A binder to this site on a DsrE family protein from Enterobacterales has to cover exposed aliphatic side chains on a helix while accommodating the polar groups around them: backbone amides, glutamines and charged loop residues. Burying the first kind of surface is generally favorable, but polar groups stripped of water need new partners.

The target sequence is: MKVVFHVSESTHCIPAFNSATNLLKARNGKYTDIHIVFTGSAISTLIADSDESPNWETLQQANVILLACENAMRANSITLDRLLMGVSSVTAGILALVEHQQEGYFYIKP

The starting design, a 74-residue minibinder, is: SEEFAQLLAEVALAFDDAGSDEEFLAKMRKLLKNSGLSSADKFAIAQQMEAMVFDELKTDEAKQTFLDIKNAYS

Backbone model:
């Protein structure tokens, strides 16, 4: 199963964490490929010392892939080196969401 | 279809690249108008864009313009 979560606001971070966690639990060790694309103001939650970063680190330990939109990084004056280790970037966040869906990822906006 | 996927990707990129909601909406309107896809496919593209970006439009006027563009193909 392949799923892409779209997190566009910091207020969606707890719902996204809970949804990803619950999906992994429901899958019970079955193949589950989870990506999270961060756009808009949500990008600031990926800063390495943010209040939200422990939840994102927990998901990374479960092999969830975190993708930061470069347009959102520029809009917030955030460079990749300020983000949690292991976060990758995508050039265009909404395009990345479309491309994921074309590759068979189910789209979820928590 | 390949044409559906390509148009959806172009509209998505227009959102990512636009410096304002007005610029995005003008590009989306033009991309949909110039496409040879059916009205049903254009409506479906607009529905997918709505799910991804509607809450990020900054004004009620931009939201209404988006809905007007989508509903032209309903």

Every structure and outcome here is computed, and none rests on a binding measurement.

At the outset, the binder's first helix lays Leu8, Ala12 and Phe15 across the target's Ile94 and Val98, while its Asp16 hydrogen-bonds to the target backbone at Gly93, Ile94 and Leu95. The binder's third helix brings Met52 and Val53 onto the same patch. Each variant is compared with the parent sequence, meaning the best design up to that point.

A51L enlarges a third-helix alanine that grazes the target's Tyr107 and Lys109. The mutation is predicted to be tolerated, without advantage, and is not kept. Leu51 makes a backbone hydrogen bond to Lys109, and binder Gln48 gains a hydrogen bond to target Gln101, but these contacts bring no evident benefit.

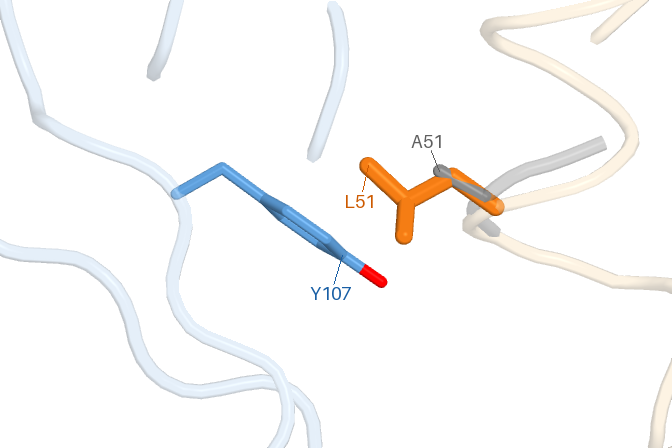
A51L beside target Tyr107, with the old side chain in gray, the new one in orange and target residues in blue. Here and below, any dashes link polar atoms that lie close in one sampled model; the text goes by what most predictions agree on, which may be fewer bonds.

E56D shortens a third-helix glutamate that only brushes the target's His6, Ser8 and Thr39. This variant ranks higher and becomes the parent sequence. Asp56 hydrogen-bonds to Ser8, though it also lies near the like charge of target Glu9. The shorter side chain probably positions its carboxylate well enough to outweigh that repulsion.

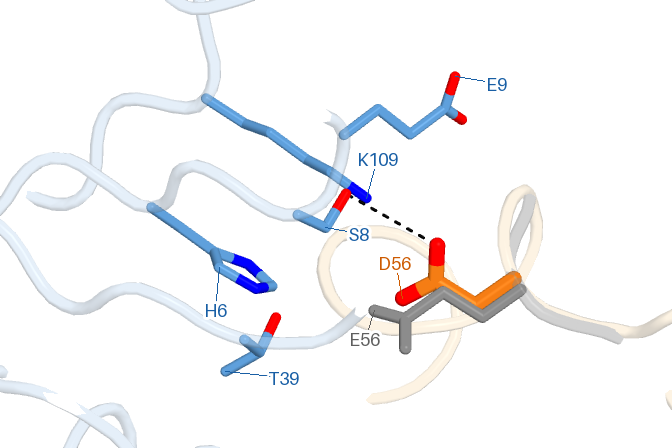
E56D with target His6, Ser8, Glu9, Thr39 and Lys109.

L13F/Q48F replaces first-helix Leu13, in light contact with target Ala92 and Leu95, and third-helix Gln48, here hydrogen-bonded to target Gln101. The pair scores below the parent sequence. Phe13 rests against Ala92 and Leu95, whereas Phe48 hardly reaches Gln101. Losing the glutamine may cost more than the new packing returns, but the two effects cannot be separated.

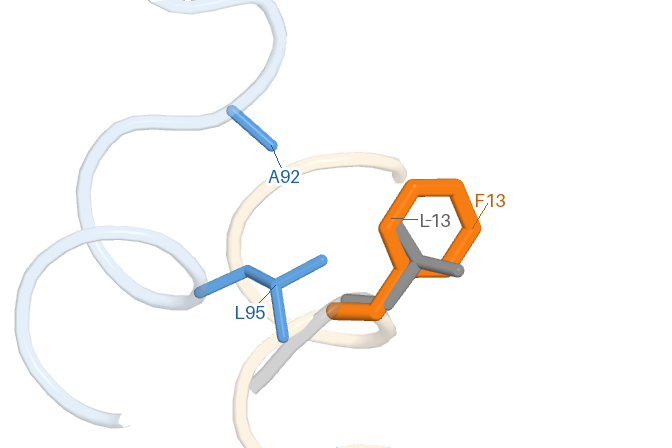
L13F beside target Ala92 and Leu95.

M52T alters a third-helix methionine that lies against the target's Ile94, Val98 and Tyr107 and makes a backbone hydrogen bond to its Lys109. The change is predicted to be severely damaging. Thr52 touches target Ile94 and Leu97 but gives up the other contacts, and extra packing by binder Ala12 does not compensate. A short, polar, branched residue apparently cannot span this surface.

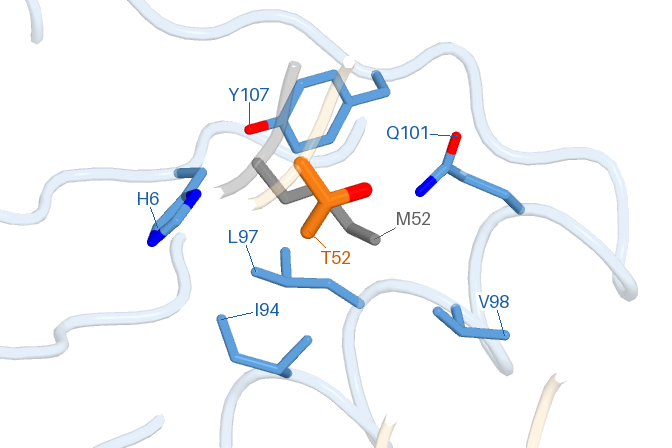
M52T among target Ile94, Leu97, Val98 and Tyr107.

Q48L removes the binder amide that hydrogen-bonds to target Gln101. The variant ranks lower. Leu48 finds no lasting contact with the target, suggesting that this polar edge has little to offer a hydrocarbon side chain.

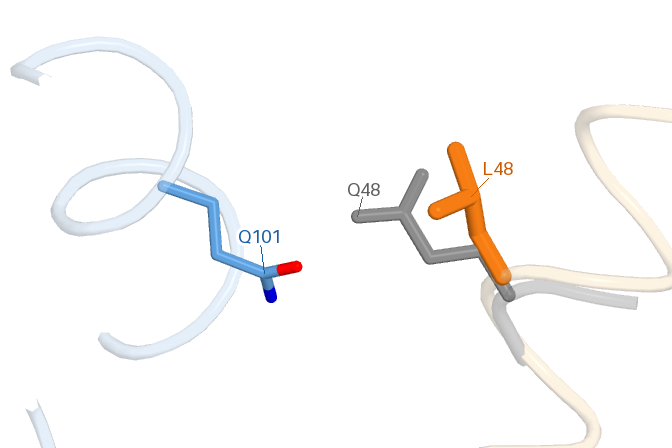
Q48L beside target Gln101.

F15Y adds a hydroxyl to the first-helix ring resting on target Ile94. It is expected to enhance affinity and joins E56D in the parent sequence. Tyr15 still lies on Ile94, so the contacts do not explain the gain; perhaps the hydroxyl suits a partly exposed position.

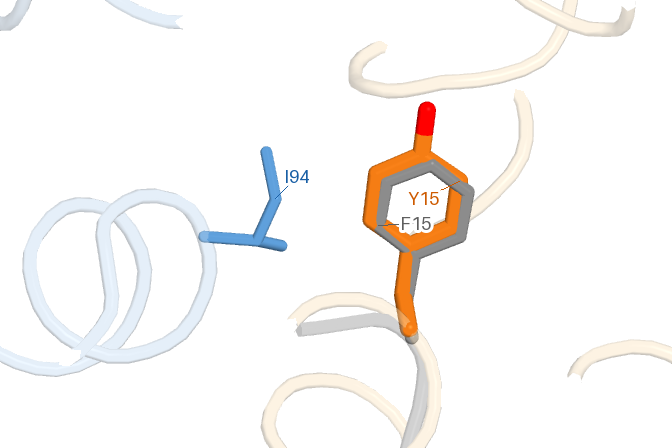
F15Y against target Ile94.

I45V trims a third-helix residue that has no persistent contact with the target. It ranks about level with the parent sequence and is set aside. Val45 is equally uninvolved in the interface.

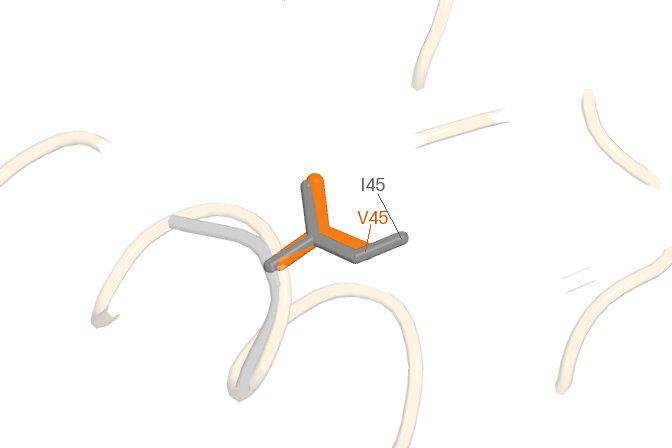
I45V, with no target residue near enough to show.

A9R/L13K puts long, basic side chains on the first helix, where Ala9 skims target Leu95 and Leu13 skims target Ala92 and Leu95. The combination scores above the parent sequence, and both mutations are carried forward. Both new residues pack against Leu95, and Arg9 hydrogen-bonds to target Gln102. Binder Ala5 also picks up a backbone hydrogen bond to Gln102, and binder Ala12 a contact with target Val98. The aliphatic stems plausibly cover the leucine while the charged tips stay hydrated, though neither mutation can be credited alone.

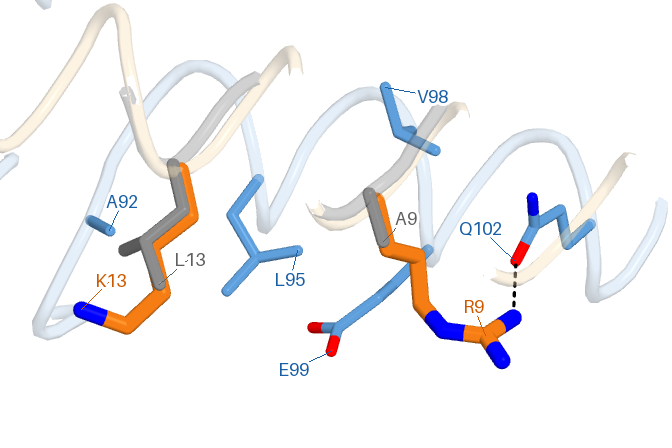
A9R/L13K with target Ala92, Leu95, Val98, Glu99 and Gln102.

M52Y places an aromatic ring where the binder's methionine meets target Ile94, Val98 and Tyr107. By the model, this variant is far less likely to bind. No reliable arrangement of the complex emerges, so there are no contacts to interpret; a rigid ring may simply not fit where a flexible chain does.

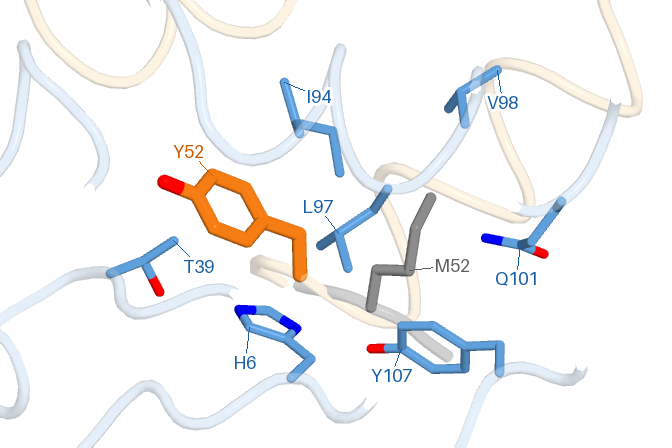
M52Y with target His6, Ile94, Leu97, Val98 and Tyr107.

I45V is tried again in the updated parent sequence, where Ile45 still holds no stable contact with the target. The ranking is essentially unchanged, and isoleucine stays. Valine makes no steady contact either, so the extra carbon seems to matter little.

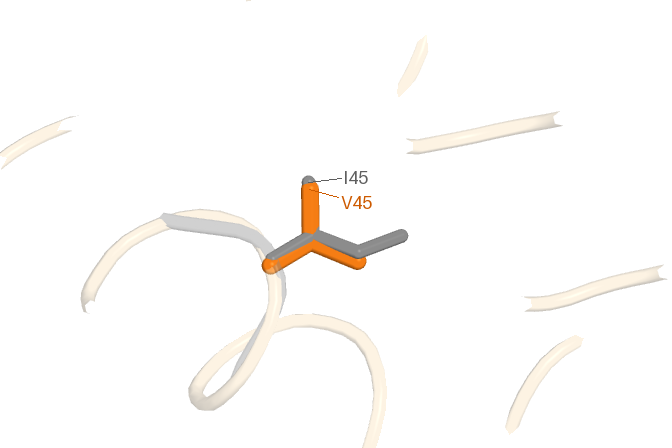
I45V, with no target residue within drawing distance.

Q48L also returns, now in a background where Gln48 only grazes target Gln101. It ranks far lower. Leu48 again lacks a partner, while binder Ala5 loses its backbone hydrogen bond to target Gln102 and binder Asp16 loses its hydrogen bond and packing with target Gly93. These losses on another helix suggest that the glutamine helps seat the whole binder, beyond any bond of its own.

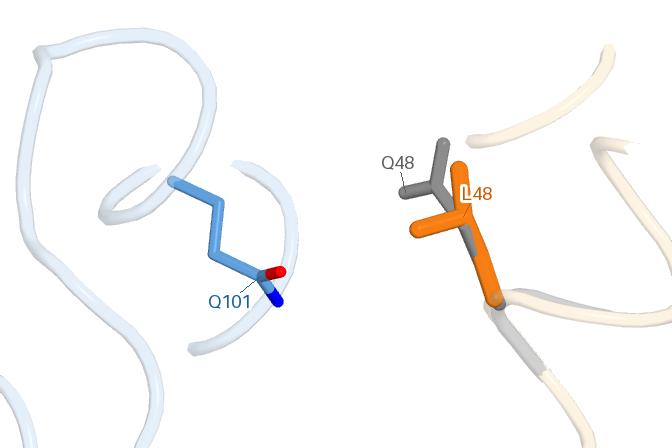
Q48L near target Gln101.

D17N neutralizes a first-helix aspartate at the fringe of target Asn71. It is predicted to be tolerated but offers no gain, and is not adopted. Asn17 makes the same marginal contact, so the charge here appears unimportant.

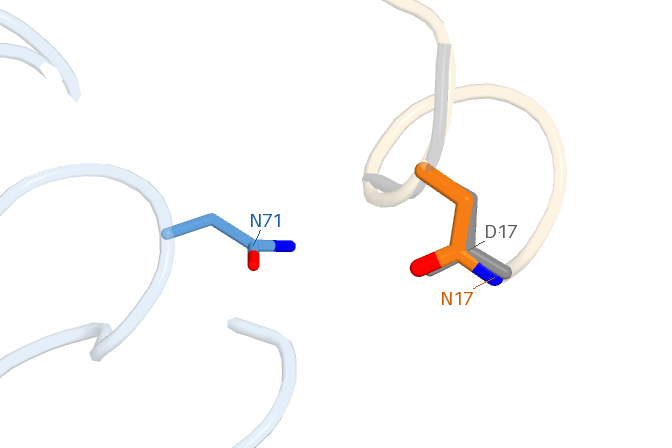
D17N beside target Asn71.

M52K gives a charged tip to the side chain covering target Ile94, Val98 and Tyr107. It is expected to reduce affinity sharply. The binder can no longer be placed on the target with confidence. Lysine is long and flexible like methionine, so the likely problem is burying its charge on a nonpolar surface.

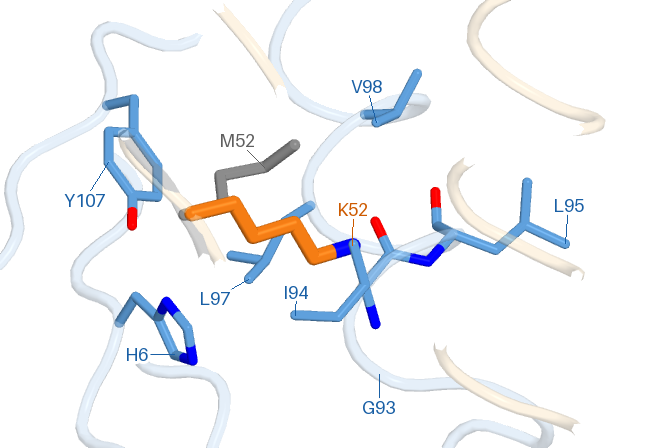
M52K, laid onto the parent sequence's pose, with target Ile94, Leu97, Val98 and Tyr107.

A5K/M52L changes first-helix Ala5, which has a backbone hydrogen bond to target Gln102, together with the methionine on target Ile94, Val98 and Tyr107. The variant scores below the parent sequence. Lys5 keeps that bond and adds packing against Gln102. Leu52 contacts target Ile94, Leu97 and Tyr107 but loses Val98 and the backbone bond to target Lys109, and binder Met49 comes off Ile94. Leucine's branching may be responsible, although this pair alone cannot establish that.

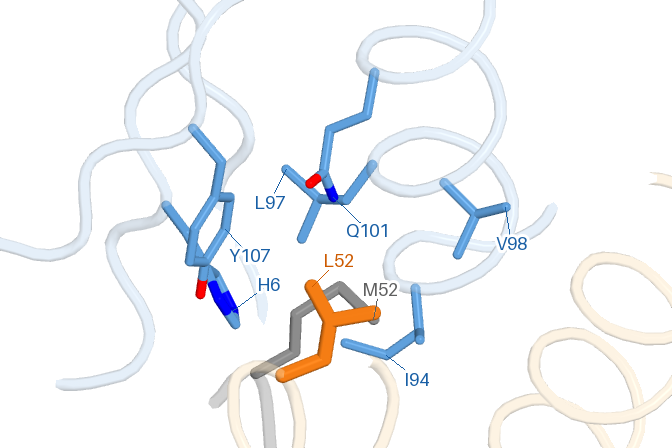
M52L, from A5K/M52L, among target Ile94, Leu97, Val98 and Tyr107.

Y15V exchanges the binder's ring on target Ile94 for a small branched side chain. This is predicted to be damaging. Val15 still touches Ile94, and binder Gln48 gains a hydrogen bond to target Gln101, but binder Met49 loses its contact with Ile94. The larger ring probably supports a more complete enclosure of that isoleucine.

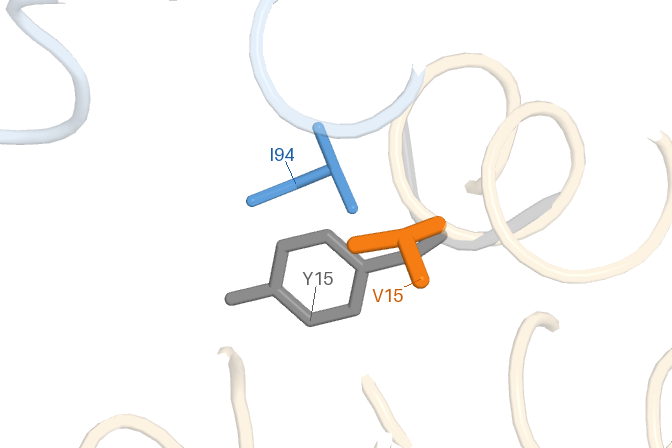
Y15V against target Ile94.

D17N/M52L combines changes to the aspartate that brushes target Asn71 and the methionine that covers target Ile94, Val98 and Tyr107. It ranks lower. Asn17 remains peripheral, while Leu52 again gains target Leu97 at the expense of target Val98 and Lys109, and binder Met49 again leaves Ile94. Since D17N alone is neutral, leucine is the likely cause.

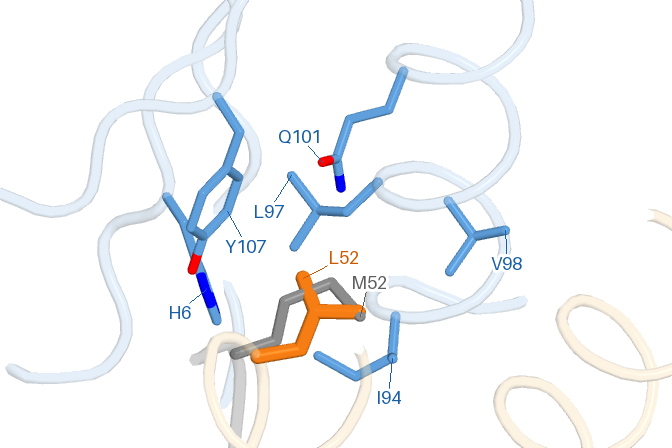
M52L, from D17N/M52L, among target Ile94, Leu97, Val98 and Tyr107.

A51F puts a ring on the alanine that lightly touches target Tyr107 and Lys109. The model makes this variant less likely to bind. Phe51 has the same faint contacts, which leave unexplained why it does worse when leucine was tolerated in the starting design.

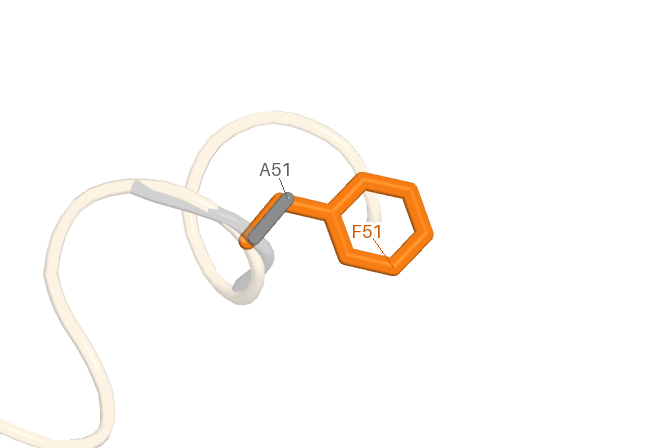
A51F, with no target residue close enough to draw.

The best design overall is A9R/L13K/F15Y/E56D, which ranks far above the start and has a confidently predicted interface. Its sequence is: SEEFAQLLREVAKAYDDAGSDEEFLAKMRKLLKNSGLSSADKFAIAQQMEAMVFDDLKTDEAKQTFLDIKNAYS

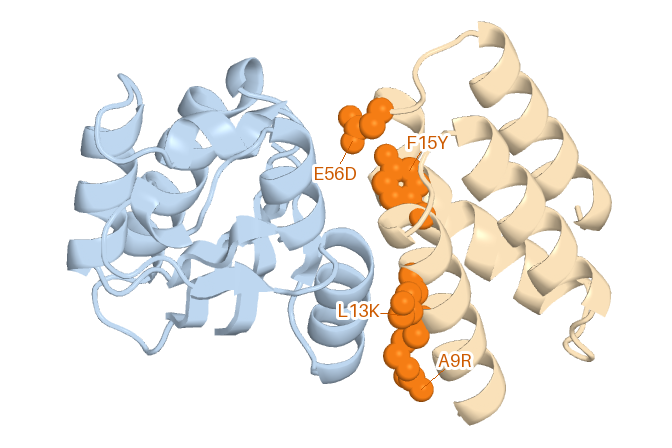
The whole final complex, with the target in pale blue, the binder in pale orange and side chains that differ from the start as orange spheres.

The predictions favor a binder that surrounds the target's Ile94 and Val98 with nonpolar surface, here from its Leu8, Ala12, Tyr15, Met49, Met52 and Val53. Binder position 52 is especially demanding and prefers flexible, uncharged methionine, while position 15 prefers an aromatic ring, with tyrosine ahead of phenylalanine. The binder's Asp16 meets the backbone at the start of the target helix, a natural role for a carboxylate, though no variant tests it.

Around that center, the predictions favor polar side chains on the binder: arginine and lysine together at 9 and 13 over target Leu95, glutamine at 48 near target Gln101, and aspartate at 56, which in the final complex hydrogen-bonds to target Ser8 and forms a salt bridge with target Lys109. Binder positions 17 and 45 accept the conservative changes tried. The substitutions to avoid are hydrophobic residues at 48, phenylalanine at 51, valine at 15, probably leucine at 52 and, above all, a short polar, aromatic or charged residue in place of Met52.